# Substitutions in a nanobody against a HEPN domain-containing protein

The target was a HEPN domain-containing protein from the Bacteroidota/Chlorobiota group.

Target sequence: MNKSIDDLIKYRIERAFETLADARILADNSSWNSCINRLYYASFYCINALLIKNNIRTHTHNGCKSKFHAEFVKTGIIDKNFGKLYSDLFDWRQEGDYADFIAFDQTTVVPLLEQTENLIKAIEKLLK

Starting nanobody, numbered sequentially along the chain: DVQLVESGGGLVQAGGSLRVSCAASGRTSSINNMGWFRQAPGKEREFVAAILLVGRSTYYADSVKGRFTISRDSAKNTVYLQMNSLKPEDTAVYYCAAGQFHVDSDGYISRRYDYWGQGTQVTVSS

In silico complex, binder last:
């Protein structure tokens, strides 16, 4: 099976939507910390696809975040609220295993579901 | 405070190729998008192609897809339009434009072109 850059990008976007669907199931079951983790990975997959499309290589989660902000958010291409969303999810997912002192709840997490879907759709438009 | 200077227009036979270029100068930090528009006599100005000034994201009008290629040289702050398989209907004044491309938090794309070049004539003879 031959894979092209376009196939890889398409696969990453599909994974982003699948991972968002997982997050919705976790939210339905009030699994808020796990939901945050899935929302992070959903956003990571679509942002990674955007970087791949633009020939921007990264090797770490921190590198991905840094390049996304520098190339797309600071330049004004992508709205700063998406930049804030990804940064918050990035920080909160690192604290997932150690976040017993920071309890995420419905009022914090449920709005992030729509925001993450909007991010994935916005990036999907940029990739076409 | 951003100046755009086009060059490379001319006369070419149908089926031929031509490359136009646009050099940007001044406060170029105020733009993230450059593109090309064209206007034939008696017609409205129409979008041709655009490029984001980061990465390789490019966009084309359907009428030119597969024939035209937009590119940039960041070292020279210059954008190019390579026009292949030219047709008489491609005859127009080609304008370089620059401005802002933005995807808002609802996912809506806005494109604003605040700066325009003088235009360069491209004539395709049969």
């Amino acid at each position: 099976m031959n894979k092209s850059i376009d196939d890889l990008i398409k696969y990453r976007i599909e994974r982003a939507f699948e991972t968002l669907a997982d997050a919705r199931i976790l939210a339905d079951n009030s699994s808020w910390n796990s939901c945050i983790n899935r929302l992070y990975y959903a956003s990571f997959y679509c942002i990674n696809a955007l970087l791949i499309k633009n020939n921007i290589r990264t090797h770490t989660h921190n590198g991905c975040k840094s390049k996304f902000h520098a190339e797309f958010v600071k330049t004004g291409i992508i709205d700063k609220n998406f930049g804030k969303l990804y940064s918050d999810l990035f920080d909160w997912r690192q604290e997932g295993d150690y976040a017993d002192f920071i309890a995420f709840d419905q009022t914090t997490v449920v709005p992030l579901l729509e925001q993450t879907e909007n991010l994935i759709k916005a990036i999907e438009k940029l990739l076409k | 405070d951003v100046q755009l200077v086009e060059s490379g227009g001319g006369l070419v036979q149908a089926g031929g190729s031509l490359r136009v270029s646009c050099a940007a100068s001044g406060r170029t930090s105020s733009i993230n998008n450059m593109g090309w528009f064209r206007q034939a006599p008696g017609k409205e100005r129409e979008f041709v192609a655009a490029i984001l000034l980061v990465g390789r994201s490019t966009y084309y009008a359907d009428s030119v897809k597969g024939r035209f290629t937009i590119s940039r040289d960041s070292a020279k702050n210059t954008v190019y339009l390579q026009m292949n398989s030219l047709k008489p209907e491609d005859t127009a004044v080609y304008y370089c434009a620059a401005g802002q491309f933005h995807v808002d938090s609802d996912g809506y794309i806005s494109r604003r072109y605040d700066y325009w070049g003088q235009g360069t004539q491209v004539t395709v003879s049969s």

All structures and binding outcomes here were computed, and none was measured.

## 1. Glutamate in place of Ile109

The binder's Ile109, in CDR3, only grazed target Lys125. With glutamate there, predicted affinity was far lower than for the starting design, which remained the baseline. The mutant could not be placed reliably on the target, so no contacts explained why an acid near a lysine fared so poorly.

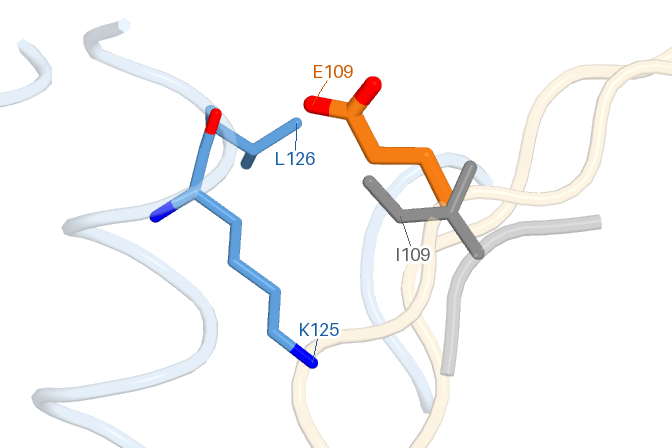
Glutamate (orange) in place of Ile109 (gray), with target Lys125 and Leu126 in blue. In every panel, a dashed line is a polar contact in that particular model; the description keeps to bonds found in a majority of the models.

## 2. Leucine in place of Ser57

Ser57, in CDR2, hydrogen-bonded to target Asn54 through both its backbone and its side chain. The leucine mutant scored above the baseline and replaced it. Leu57 gave up those bonds and lay against target Lys53 and Asn54, suggesting that covering this surface was worth more than the serine's polar contacts.

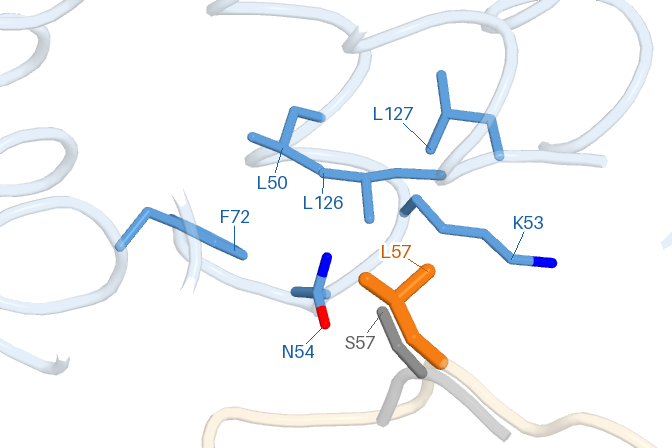
Leucine in place of Ser57, near target Lys53, Asn54, Phe72 and Leu126.

## 3. Glutamate in place of Ile109, alongside Leu57

In the new baseline, Ile109 had no consistent contact with the target. The glutamate mutant again scored far below the baseline and was dropped. No dependable complex emerged, so Leu57 alone had not made this substitution acceptable.

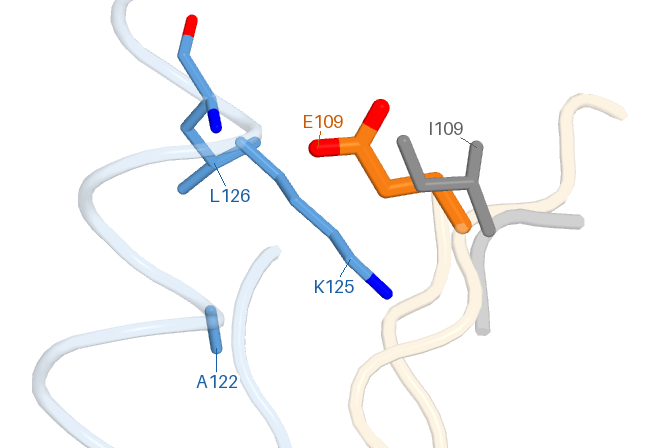
Glutamate in place of Ile109, near target Ala122, Lys125 and Leu126.

## 4. Tryptophan in place of Leu52, glycine in place of Val54 and isoleucine in place of Phe101

All three original residues touched target Ile77. Val54, in CDR2, also met target Glu71 and Phe72, while Phe101, in CDR3, reached target Leu126. Predicted affinity was far lower, and the baseline stayed. The binding mode was uncertain. Reshaping the hydrophobic cluster around Ile77 probably spoiled its fit, though no single substitution could be blamed.

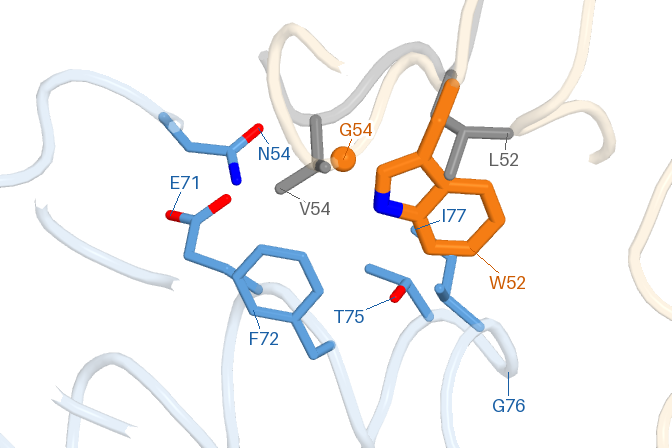
Tryptophan in place of Leu52 and glycine in place of Val54, near target Glu71, Phe72 and Ile77.

## 5. Isoleucine in place of Asn33, tyrosine in place of Arg56 and glutamate in place of Ile109

Arg56, in CDR2, rested on target Asn55 and hydrogen-bonded through its backbone to target Asn54. Neither Asn33, in CDR1, nor Ile109 had a lasting contact. This mutant scored above the baseline, and all three substitutions were carried forward.

Tyr56 kept the backbone bond and lay against both asparagines, Glu109 now packed against target Lys125, and Ile33 found no regular partner. Two hydrogen bonds disappeared, from binder Tyr59 to the backbone of target Leu126 and from the backbone of binder Gly107 to Lys125. The tyrosine ring may have helped by covering more surface, but its share was not isolated. Glutamate, twice rejected, apparently depended on one or both accompanying substitutions.

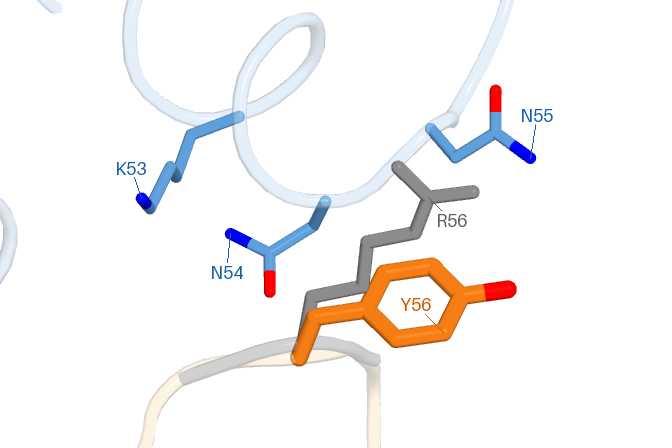
Tyrosine in place of Arg56, beside target Lys53, Asn54 and Asn55.

## 6. Arginine in place of Asn32, phenylalanine in place of Leu57 and threonine in place of Val103

Asn32, in CDR1, hydrogen-bonded to the backbone of target Thr75 and touched Ile77. Leu57 contacted target Lys53, Asn54 and Leu126. Val103, in CDR3, paired backbone to backbone with target Ile77 and Asp79 and leaned on Leu126. The mutant scored far below the baseline and was discarded. It gave no trustworthy complex; crowding by the larger side chains and a hydroxyl in a greasy contact were both possible causes.

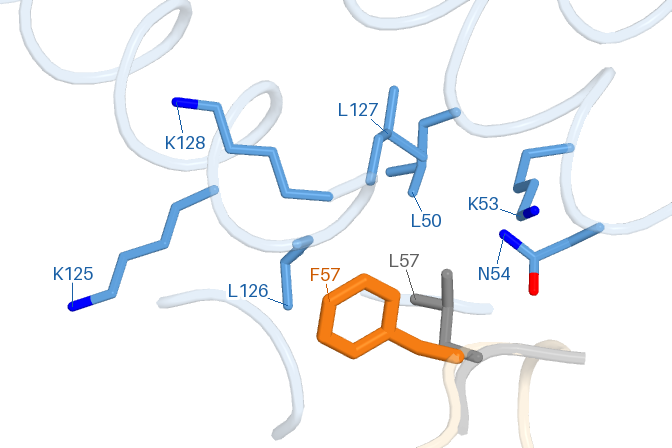
Phenylalanine in place of Leu57, near target Leu50, Lys53, Asn54 and Leu126.

## 7. Glycine in place of Tyr56

This substitution removed the ring lying against target Asn54 and Asn55. Predicted affinity came out far lower, so tyrosine stayed. The nanobody's placement became unreliable. Glycine could in principle still make the backbone bond to Asn54, which pointed to lost packing or a looser CDR2 as the cause.

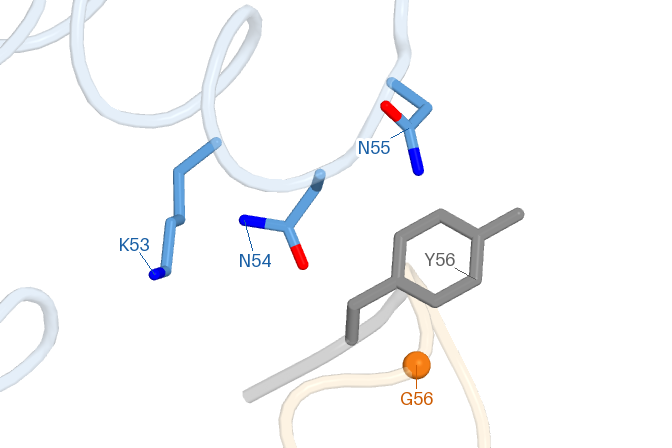
Glycine in place of Tyr56, beside target Lys53, Asn54 and Asn55.

## 8. Phenylalanine in place of His102

His102, in CDR3, hydrogen-bonded to the backbone of target Gly76 and to target Asp79, against which it also packed. Phenylalanine scored far below the baseline and was not kept. No convincing arrangement was found, probably because a phenyl ring lacks the nitrogens that let histidine bond to this loop.

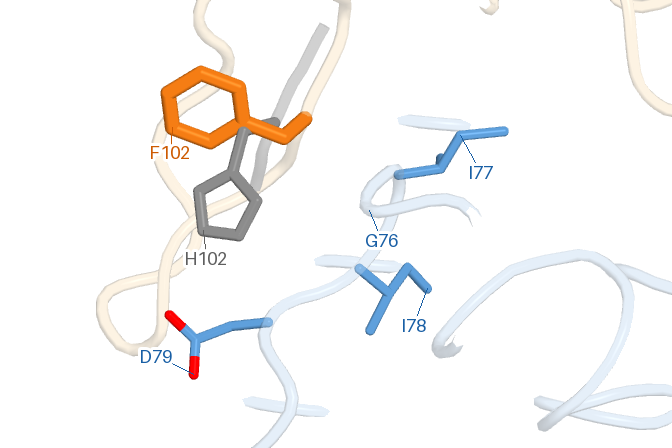
Phenylalanine in place of His102, along target Gly76 to Asp79.

## 9. Leucine in place of Glu109

Glu109 lay against target Lys125. With leucine, predicted affinity was lower, and the baseline kept its glutamate. Leu109 still touched the lysine, and binder Tyr59 regained its bond to the backbone of target Leu126. Since packing survived, the glutamate's advantage plausibly came from its negative charge near the lysine, although no salt bridge was seen.

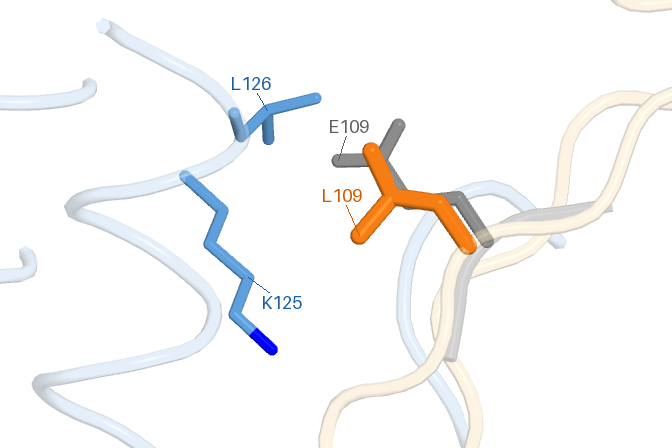
Leucine in place of Glu109, beside target Lys125 and Leu126.

## 10. Histidine in place of Asn32

Asn32 bonded to the backbone of target Thr75 while resting on Ile77. The histidine mutant scored far below the baseline and was set aside. Its position on the target was unresolved. Histidine can form hydrogen bonds too, but its bulkier ring may not have matched the geometry of the small amide.

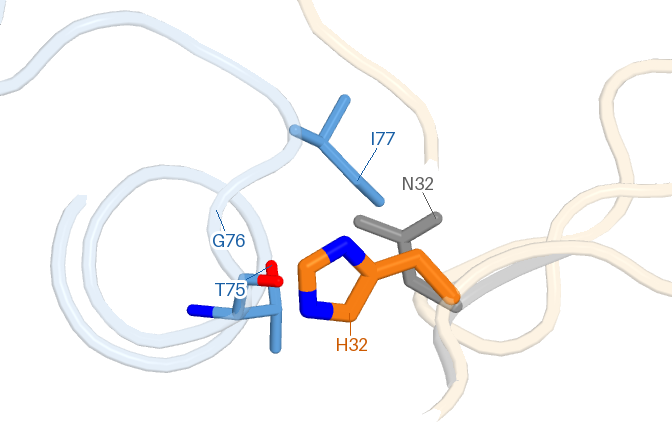
Histidine in place of Asn32, near target Thr75, Gly76 and Ile77.

## 11. Isoleucine in place of Phe101, glycine in place of Val103 and glutamate in place of Gly107

Within CDR3, Phe101 covered target Ile77 and Leu126, Val103 supplied backbone pairing and touched Leu126, and Gly107 skimmed target Phe82 and Ala122. Far lower predicted affinity left the baseline as it was. No reliable contacts could be read. Lost hydrophobic bulk, a floppier loop or a charge beside nonpolar residues could each have contributed.

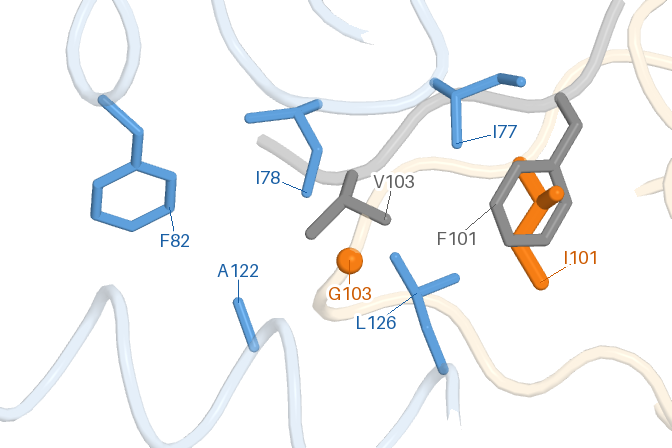
Isoleucine in place of Phe101 and glycine in place of Val103, near target Ile77, Ala122 and Leu126.

## 12. Serine in place of Asp106

Asp106 sat in CDR3 without any persistent target contact. Predicted affinity was higher with serine, and this mutant became the baseline. Ser106 had no persistent contact either, so the interface did not explain the gain. An indirect effect of loop shape or charge was possible.

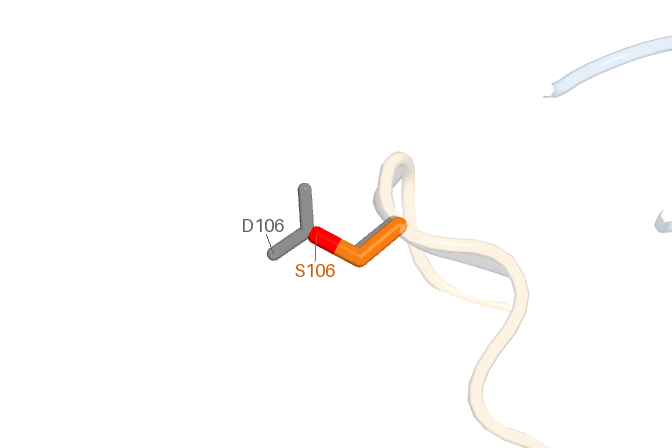
Serine in place of Asp106, with no target residue near enough to draw.

## 13. Histidine in place of Ser105

Ser105, also in CDR3, lightly brushed target Asp79, Asn81, Phe82 and Asn118. Histidine scored far below the baseline, and serine was retained. The mutant had no well-defined binding mode. Those light contacts may have outlined a space too tight for a ring.

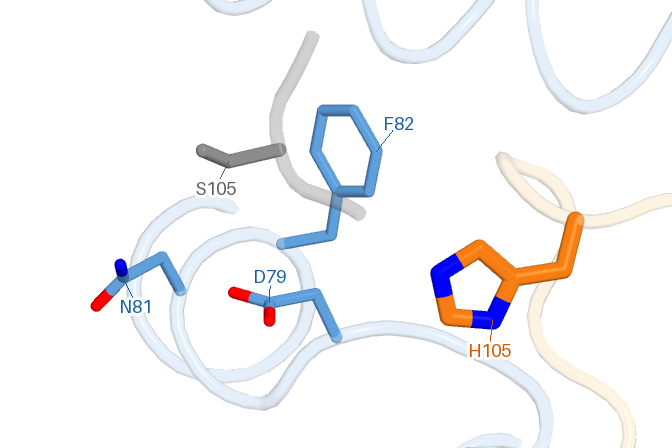
Histidine in place of Ser105, near target Asp79, Asn81 and Phe82.

## 14. Glycine in place of Phe101

The ring of Phe101 bridged target Ile77 and Leu126. Without it, predicted affinity was far lower, and the baseline held. The complex could not be modelled with confidence. This single substitution suggested that the hydrophobic bridge mattered, though glycine's flexibility may also have unsettled CDR3.

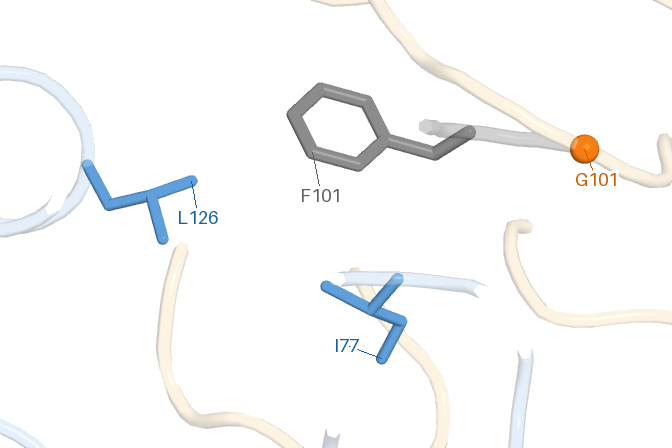
Glycine in place of Phe101, with target Ile77 and Leu126.

## 15. Isoleucine in place of both Val54 and Val103, and leucine in place of Glu109

Val54 touched target Glu71, Phe72 and Ile77. Val103 paired with the target backbone and met Leu126, and Glu109 lay against target Lys125. The mutant scored about level with the baseline and was not adopted.

Ile54 exchanged target Ile77 for Asn54, Ile103 kept its contacts and added target Ala122, and Leu109 had no stable partner. Binder Tyr59 regained its bond to target Leu126, while Tyr56 lost its backbone bond to target Asn54. Because Leu109 alone had scored lower earlier, the isoleucines may have offset its cost.

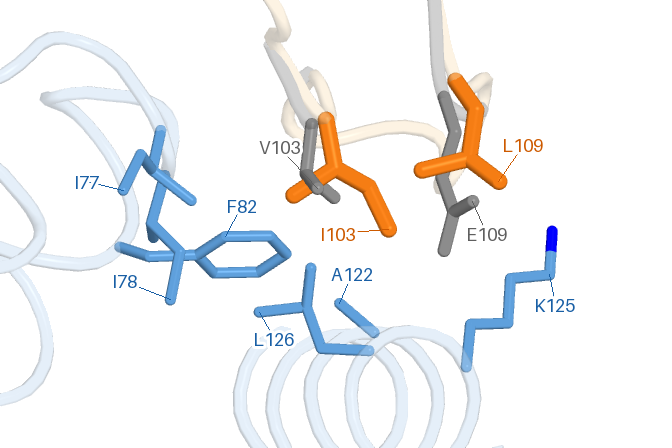
Isoleucine in place of Val103 and leucine in place of Glu109, near target Ile77, Ala122, Lys125 and Leu126.

## The best design and what the target favored

Mutant 12 was the best overall, carrying Ile33, Tyr56, Leu57, Ser106 and Glu109. Its predicted affinity was far higher than the starting nanobody's, and its interface was modelled with confidence.

Final sequence: DVQLVESGGGLVQAGGSLRVSCAASGRTSSINIMGWFRQAPGKEREFVAAILLVGYLTYYADSVKGRFTISRDSAKNTVYLQMNSLKPEDTAVYYCAAGQFHVDSSGYESRRYDYWGQGTQVTVSS

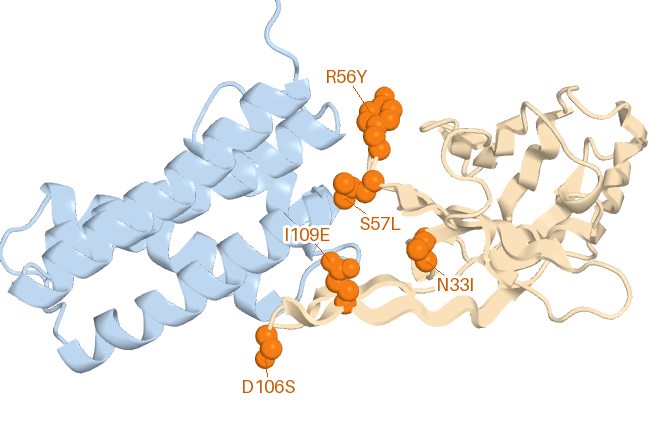
The final complex, with the target pale blue, the binder pale orange and side chains that differ from the start as orange spheres.

The predictions favored a binder that gripped the target loop from Thr75 to Asp79. The binder's hydrophobic Leu52, Val54 and Phe101 surrounded target Ile77, with Phe101 and Val103 covering target Leu126. Asn32 and His102 supplied hydrogen-bonding side chains, and Val103 paired with the loop's backbone. Around this core, the preferred binder residues were an aromatic at 56 and leucine at 57 against target Lys53 to Asn55, and serines at 105 and 106. Glutamate at 109, near target Lys125, was favored only with Ile33 and Tyr56 present.

The predictions argued against glycine at binder positions 56 or 101, histidine's extra bulk at 32 or 105, and a nonpolar ring at 102. Isoleucines at 54 and 103 were tolerated in combination, but no mutant that altered the core scored above the baseline.